# Antibody variants against a helix-turn-helix protein

The surface we are looking at is mostly helical, with hydrophobic side chains set among lysine and arginine in one stretch and a run of acidic residues in another. It belongs to our target, a DNA-binding helix-turn-helix protein from Enterobacterales, and the binder that covers it is an antibody Fv.

The target sequence: MLFRKSKHLICKVMLNMLSIFFIDGATMLPVRLKIARLRANLTQEKLGVLAGIEEATARSRISQYESGIHRPTFEMMCAFARVLNVPECYFYTVDDDFAEAVLDLYSRWESKS

The starting Fv: VH: QVQLQESGPGLVKPSETLSLTCTVSGFSVSRRNLHWVRQAPGKGLEWLGVIKKDGTTEYNTPFTSRLTISVDTSKNQFSLKLSSVTAADTAVYYCARETQNAIHHWGQGTLVTVSS VL: EIVLTQSPDFQSVTPKEKVTITCRASQSVITLLHWYQQKPDQSPKLLIKFASFPASGIPSRFSGSGSGTDFTLTINSLEAEDAATYYCQQTNSSSWTFGQGTKLEIK

Co-folded model of the target and the binder:
């Protein structure tokens, strides 16, 4: 519990610092959100609702995030990370093999805690 | 260091079952989605199906009644069985590992000929 | 099923020229479209992922663009070793599909 909360805070600080460094450059990879959602067997509407988006707009909001039309807030990304059981940094990992390694590490870390 | 290698008979008689094994190294078969893709001589690539890390499978529609993909974790292998083969099933068969919704690693491919 | 149609099927090209290959999807695949290169007697090799991102180690002369239904692979200043067959692939649906392929030969 406390350890999990600390992990999310560390990722939040790192992403905020990247945002400051790259005025419009640092952003999540929309494909990472789509891949994680499909792996969790969730519809766009279901993901949005579970992440706290109003049901009436959930499908369209997730569709816009996955296509890159709109950028979710960091708080919204943290909610997606909780629902999808992935670390927040996964969404910002450019290298595909490293992104999978991040998920492997997270899974092993979760099972030990 | 990720490697995939297909093995199995190169010749299969019509109406019999085509059976191939992919032996992998550098990762566990239980940790990634694993695919089979084939290519008839002189033709394009055809996706056959996937076994996902959660153990579920998806098969390309024409093959749903004939195709089985399975995993053997103890041998770090996954396999393909295609029943009731005809000459139309003659192809090079590739095993492949998915990484983030794309195929980054392919086996070398093995030719399977269906002939009397 | 999402059908991918590539154009052209075959092209004979001169080294140093710019080559453009197109892939059209029967319905939107957003950006879940990848390009593979296959040289004779070799396995396919991932070239471009997610419409526009080069895979690791891919020369800068290769680029991809597009979203939705219309996608383009561009080879800027063709090299002799680029003679190969190129395939697009969509992964937006649970049933993955490949385009029919585009064969490039060197004049």
């Amino acid at each position: 519990m406390l350890f999990r909360k600390s992990k999310h805070l560390i990722c939040k600080v790192m992403l905020n610092m990247l945002s400051i460094f790259f005025i419009d450059g640092a952003t999540m990879l929309p494909v990472r959100l789509k891949i994680a959602r499909l792996r969790a067997n969730l519809t766009q509407e279901k993901l949005g609702v579970l992440a706290g988006i109003e049901e009436a707009t959930a499908r369209s909001r997730i569709s816009q995030y996955e296509s890159g039309i709109h950028r979710p807030t960091f708080e919204m990304m943290c909610a997606f990370a909780r629902v999808l059981n992935v670390p927040e940094c996964y969404f910002y990992t450019v290298d595909d093999d490293f992104a999978e390694a991040v998920l492997d590490l997270y899974s092993r870390w979760e099972s030990k805690s | 260091q990720v490697q995939l290698q297909e093995s199995g008979p190169g010749l299969v008689k019509p109406s019999e079952t085509l059976s191939l094994t992919c032996t992998v190294s550098g990762f566990s078969v239980s940790r990634r989605n694993l695919h089979w893709v084939r290519q008839a001589p002189g033709k394009g690539l055809e996706w056959l199906g996937v076994i996902k890390k959660d153990g579920t499978t998806e098969y390309n529609t024409p093959f749903t009644s004939r195709l089985t993909i399975s995993v053997d974790t103890s041998k770090n292998q996954f396999s393909l069985k295609l029943s009731s083969v005809t000459a139309a099933d003659t192809a090079v068969y590739y095993c492949a590992r998915e990484t983030q919704n794309a195929i980054h690693h392919w086996g070398q491919g093995t030719l399977v000929t269906v002939s009397s | 099923e999402i059908v991918l149609t590539q154009s052209p099927d075959f092209q004979s090209v001169t080294p140093k020229e710019k080559v453009t290959i197109t892939c059209r999807a029967s319905q939107s695949v957003i950006t879940l479209l990848h390009w593979y290169q296959q040289k004779p007697d070799q396995s396919p090799k991932l070239l471009i992922k997610f419409a526009s991102f080069p895979a690791s180690g891919i020369p800068s002369r290769f680029s991809g663009s597009g979203s939705g239904t219309d996608f383009t692979l561009t080879i800027n200043s063709l090299e002799a070793e680029d003679a190969a067959t190129y395939y697009c692939q969509q992964t937006n649906s649970s049933s993955w599909t490949f385009g029919q392929g585009t064969k490039l030969e060197i004049k």

Every structure here is predicted, and every outcome comes from a computed assessment of the interface, with nothing measured. Antibody residues carry H: for the heavy chain or L: for the light chain, numbered sequentially along each, while target residues have no prefix. We compare each mutant with the parent sequence, meaning the best design up to that point.

1. We begin with H:R32K+H:Q100D, in CDR-H1 and CDR-H3. The starting Fv cannot be placed reliably on the target, so we cannot say what the old residues touch. The mutant ranks lower, and we keep the start. Its placement is uncertain too, which leaves us no contacts to explain the result.

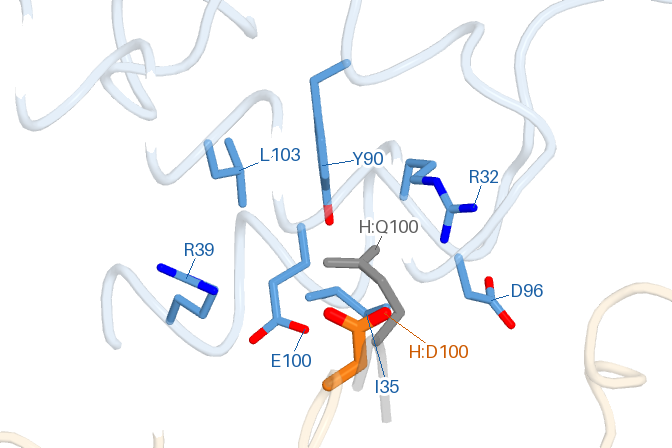
H:Q100D is shown near target R32, R39, Y90 and E100, with the old side chain gray, the new one orange and target residues blue, as in all close-ups. Here and below, any dashes link polar atoms that lie close in one sampled model; the description keeps to bonds found in a majority of the models.

2. H:N101L replaces a CDR-H3 asparagine, whose contacts are likewise unknown, with leucine. Predicted affinity rises, and this becomes the parent sequence. We now have a credible model of the complex, in which the leucine rests against I35. Pairing two hydrophobic side chains shields both from water, and that probably helps anchor the loop.

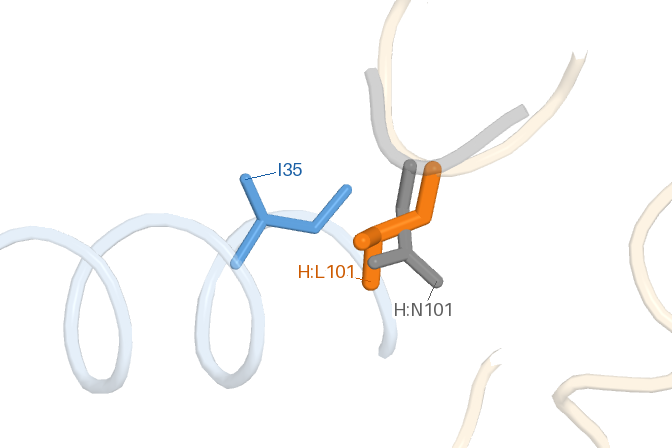
H:N101L is shown beside target I35.

3. In CDR-L1, L:L32N puts asparagine in place of a leucine that lies against K34. Predicted binding is greatly improved, and we carry the substitution forward. The asparagine only grazes K34 and L38, but the interface shifts around it. H:L101 reaches L38, L:T31 hydrogen-bonds to K34, H:H105 hydrogen-bonds to D97, and H:K53 no longer sits near the like charge of R39. These changes may outweigh the loss of a hydrogen bond from L:N92 to K34 and of packing between H:Q100 and target R32.

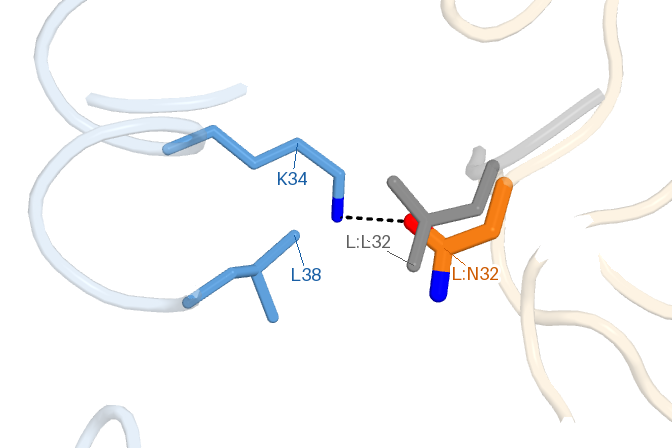
L:L32N is shown with target K34 and L38, the old binder superimposed on the new pose.

4. L:I30D+L:S52Q changes a residue in CDR-L1 and another in CDR-L2, neither in consistent contact with the target. The mutant ranks higher and becomes the parent sequence. L:D30 forms a salt bridge with K34, L:Q52 hydrogen-bonds to the backbone of S67, and H:R31 gains a salt bridge with D104. An acid suits the lysine, and glutamine reaches farther than serine, so either substitution could contribute.

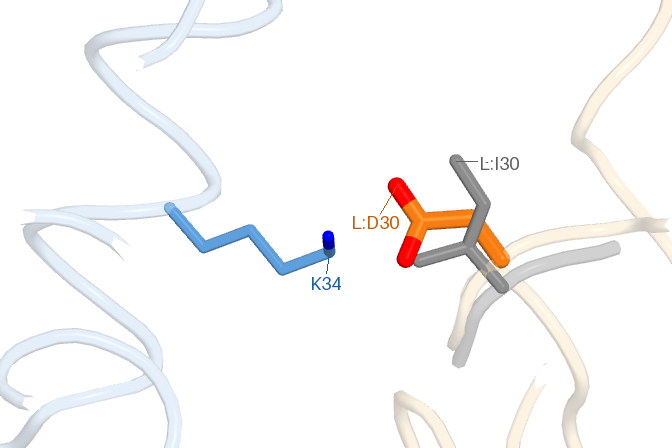
L:I30D is shown beside target K34.

5. H:R32F replaces a CDR-H1 arginine that leans on E100 and forms a salt bridge with D104. Predicted binding is essentially unchanged, so the arginine stays. Phenylalanine still lies against E100, but the bridge is gone and H:T99 loses touch with D97. Perhaps the ring's packing makes up for what is lost.

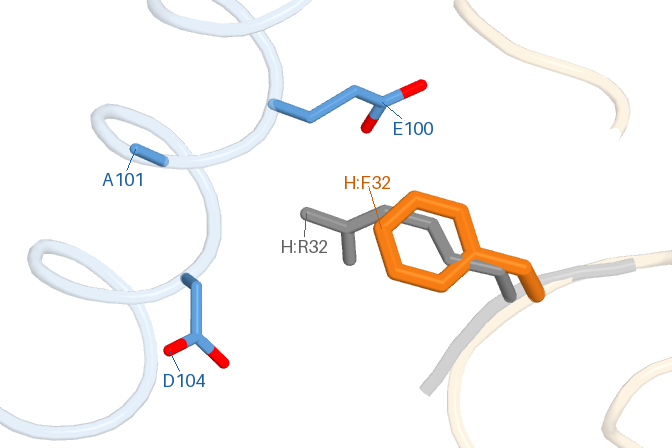
H:R32F is shown with target E100, A101 and D104.

6. Next comes H:Q100E+L:F53H. The glutamine hydrogen-bonds to target R32, Y90 and E100 and fits against I35, D96 and A99, while the CDR-L2 phenylalanine covers P30 and V31. Predicted affinity falls, and neither substitution is kept. The glutamate makes salt bridges with R32 and R39 but also sits close to the negative charge of target E100, and the histidine loses P30. Charge repulsion, reduced packing or both could be responsible.

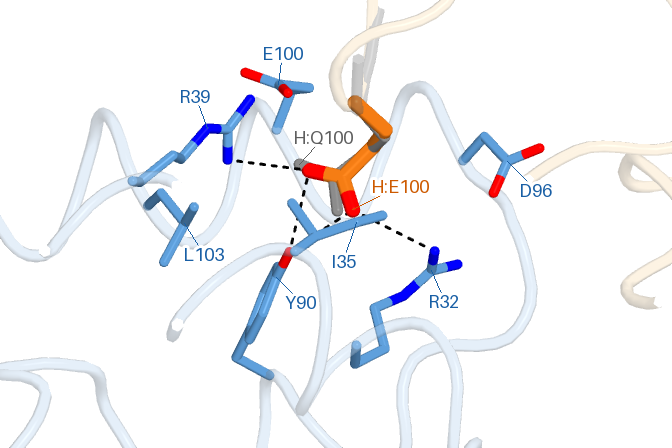
H:Q100E is shown among target R32, R39, Y90, D96 and E100.

7. H:Q100K puts a positive charge in place of that same glutamine, the hydrogen-bond partner of R32, Y90 and E100. This mutant ranks far lower and is dropped. The antibody no longer has a reliable placement, so we can only infer the cause: lysine cannot accept hydrogen bonds as an amide does, and it would bring its charge near R32 and R39.

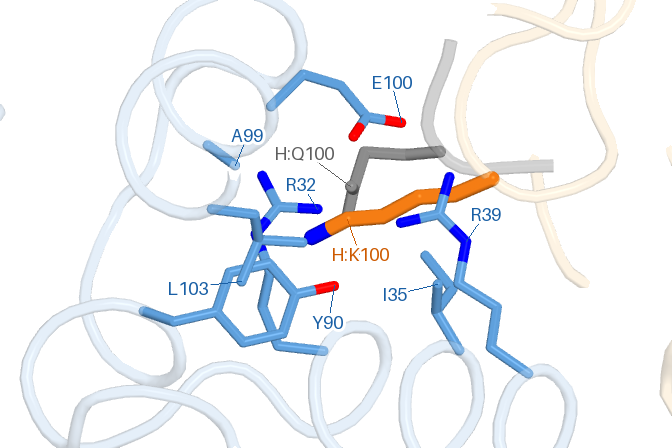
H:Q100K is overlaid on the earlier design's pose, near target R32, R39, Y90 and E100.

8. In H:T99I+L:F50M, the CDR-H3 threonine starts out against D96 and D97, and the CDR-L2 phenylalanine against V31, K34, I35 and L38. The pair is predicted to impair binding severely, and the parent sequence stands. Isoleucine touches D96 and E100, methionine misses L38, and H:Q100 loses its packing with Y90, D96 and A99. The disturbance seems to spread along CDR-H3, though we cannot assign it to one substitution.

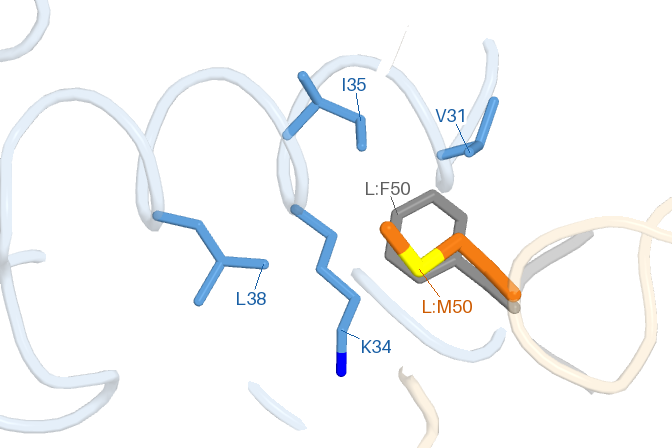
L:F50M is shown with target V31, K34, I35 and L38.

9. H:R32F+H:H104S replaces the arginine that contacts E100 and D104, along with a CDR-H3 histidine that touches and hydrogen-bonds to D96. Predicted binding is improved, and both substitutions enter the parent sequence. Phenylalanine rests on E100, serine makes no lasting contact, and H:T99 and H:H105 lose packing with D97. Since H:R32F alone makes little difference, the gain appears to depend on H:H104S, by itself or in combination. The contacts do not explain why.

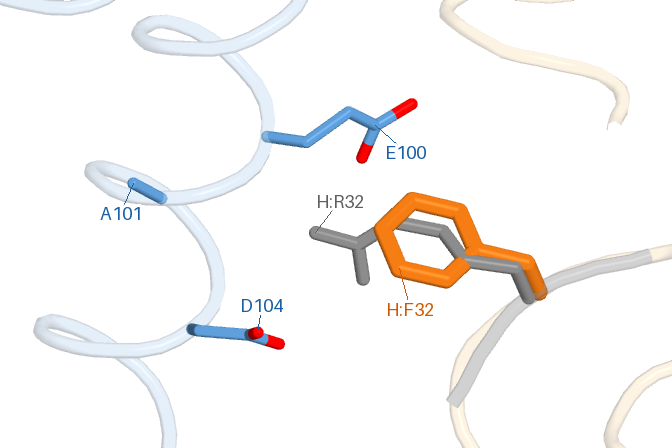
H:R32F is shown near target E100, A101 and D104.

10. H:L101Q puts a polar amide where leucine spans I35, L38 and R39. Predicted affinity falls, so we keep leucine. Glutamine touches only I35, the hydrogen bond from H:H105 to D97 disappears, and H:K53 again approaches R39. Together with the asparagine we started from, this suggests that the patch prefers a hydrophobic partner.

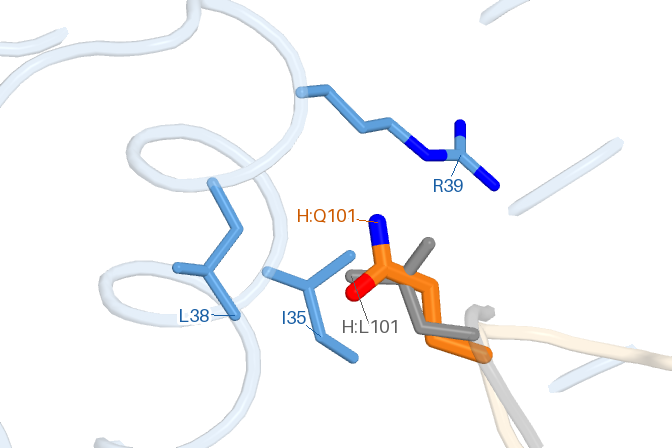
H:L101Q is shown with target I35, L38 and R39.

11. H:Q100E+H:L101G changes two neighbors, the glutamine bonded to R32, Y90 and E100 and the leucine lying across I35, L38 and R39. The mutant ranks lower and is set aside. Glutamate again pairs with both arginines while sitting near target E100, glycine makes no steady contact, and H:H105 loses its bond to D97. The new salt bridges apparently cannot offset the combined costs.

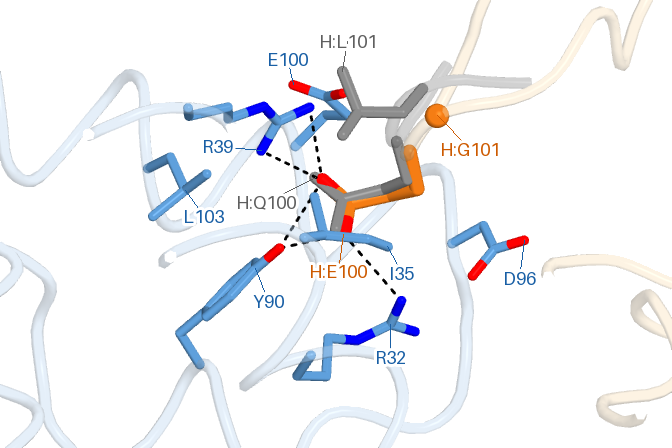
H:Q100E+H:L101G is shown near target R32, I35, R39, Y90 and E100.

12. H:R31G+H:Q100T removes a CDR-H1 arginine that now sits near the like charge of R108, and shortens the side chain that bonds to R32, Y90 and E100. Predicted binding is sharply reduced, and we keep neither. Glycine has no stable partner, and threonine touches only I35 and D96. H:T99 gains a backbone hydrogen bond to R39, while H:L101 loses that residue. Threonine is probably too short for the glutamine's network, although H:R31G may share the blame.

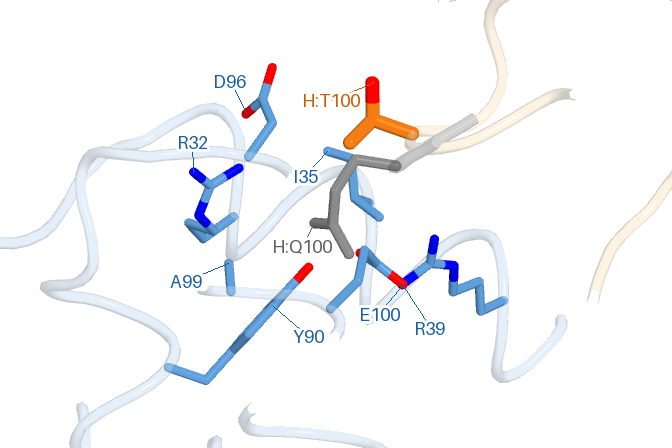
H:Q100T is shown among target R32, I35, Y90, D96 and E100.

13. L:F50H puts a smaller, more polar ring in place of the phenylalanine covering V31, K34, I35 and L38. This is predicted to impair binding, and the parent sequence is retained. Histidine keeps V31 and I35 and hydrogen-bonds to K34, as does the backbone of L:T31. But the L38 contact and the salt bridge from L:D30 to K34 are lost, which seems a poor trade.

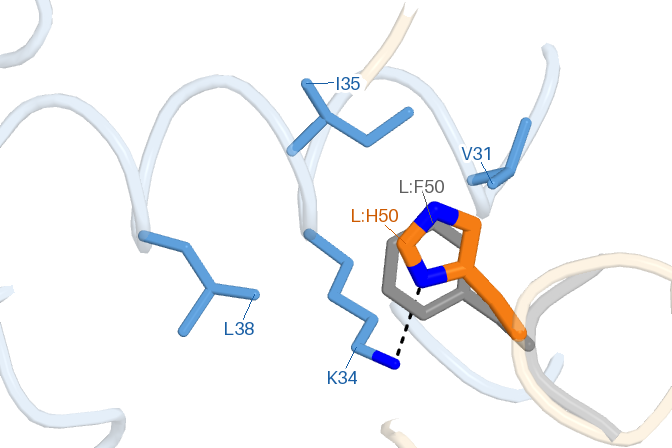
L:F50H is shown with target V31, K34, I35 and L38.

14. With H:Q100L, a nonpolar side chain of similar bulk replaces the amide that bonds to R32, Y90 and E100. The mutant ranks lower, so glutamine stays. Leucine still touches I35, D96 and E100 and keeps the backbone hydrogen bond to E100, but its side chain can make none. Filling the space, it appears, is only part of this position's job.

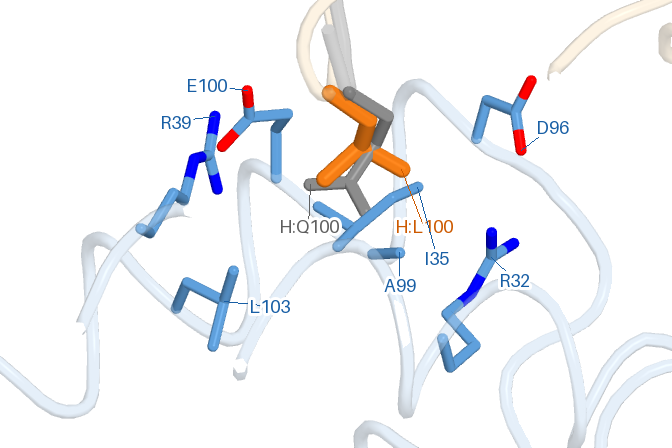
H:Q100L is shown among target R32, I35, D96, A99 and E100.

15. L:F53Y adds a hydroxyl to the ring that sits on P30 and V31. Predicted binding is about unchanged, and we continue with phenylalanine. Tyrosine preserves both contacts and adds a hydrogen bond to the backbone of E66. That bond may do little more than replace one with water.

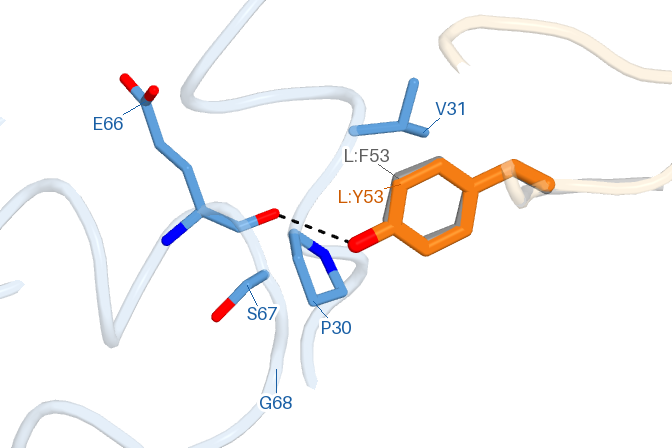
L:F53Y is shown with target P30, V31 and E66.

16. L:F50V exchanges the ring on V31, K34, I35 and L38 for a small branched side chain. Predicted affinity falls, and the substitution is dropped. Valine reaches only K34 and I35. Elsewhere, L:D30 switches its salt bridge from K34 to R37, H:K53 gains one with D104, and H:H105 loses its bond to D97. Hydrophobicity alone seems insufficient without the breadth to span the patch.

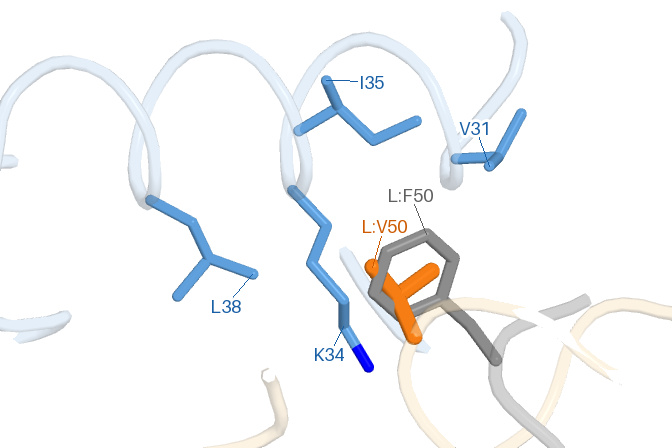
L:F50V is shown with target V31, K34, I35 and L38.

17. H:F32N replaces the CDR-H1 phenylalanine resting on E100 with asparagine. Predicted binding is reduced, and phenylalanine remains. Asparagine makes no consistent contact with the target. Arginine and phenylalanine both reach E100 and rank alike, so reach probably matters more here than charge.

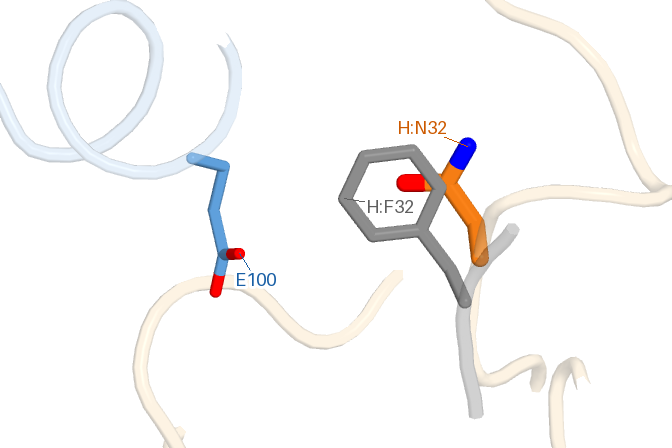
H:F32N is shown beside target E100.

18. L:D30W+L:T31Q alters two CDR-L1 partners of K34, the aspartate that forms a salt bridge and the threonine that forms a hydrogen bond. The mutant ranks lower and is not kept. Glutamine maintains a hydrogen bond to K34, whereas tryptophan finds no steady partner. The missing salt bridge is a plausible cause, though the two substitutions are not tested separately.

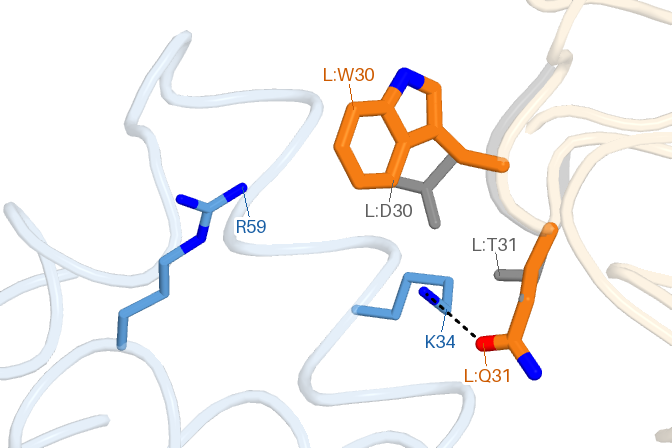
L:D30W+L:T31Q is shown with target K34 and R59.

The best design overall is mutant 9, which carries H:R32F+H:N101L+H:H104S+L:I30D+L:L32N+L:S52Q. It ranks far higher than the start, and its interface is predicted with confidence.

Its sequence: VH: QVQLQESGPGLVKPSETLSLTCTVSGFSVSRFNLHWVRQAPGKGLEWLGVIKKDGTTEYNTPFTSRLTISVDTSKNQFSLKLSSVTAADTAVYYCARETQLAISHWGQGTLVTVSS VL: EIVLTQSPDFQSVTPKEKVTITCRASQSVDTNLHWYQQKPDQSPKLLIKFAQFPASGIPSRFSGSGSGTDFTLTINSLEAEDAATYYCQQTNSSSWTFGQGTKLEIK

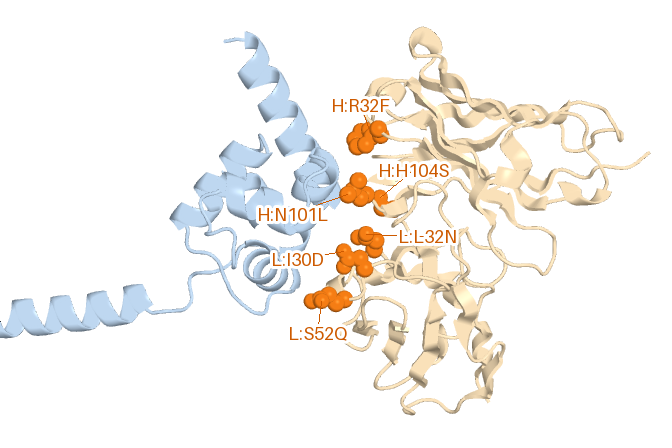
The final complex is shown with the target pale blue, the binder pale orange and the side chains that differ from the start as orange spheres.

So what does this target want from a binder? At the center, the predictions favor glutamine at H:100, a neutral side chain long enough to hydrogen-bond with R32, Y90 and E100 together. Against the helix bearing I35 and L38, they favor hydrophobic coverage, from leucine at H:101 and a broad phenylalanine ring at L:50. Around K34 the favored side chains are small and polar or acidic: L:D30, L:T31 and L:N32, which all bond to that lysine in the final model. Toward the edges, H:32 does best with a large side chain that reaches E100, L:53 accepts phenylalanine or tyrosine, and the best design has glutamine at L:52 and serine at H:104.

The predictions argue against lysine or leucine at H:100 and, less directly, against acidic or short residues there. They also disfavor polar amides at H:101, smaller or more polar side chains at L:50, leucine at L:32 and asparagine at H:32. An extra hydrogen bond or salt bridge does not by itself raise predicted affinity, so weigh each one against the contacts it displaces.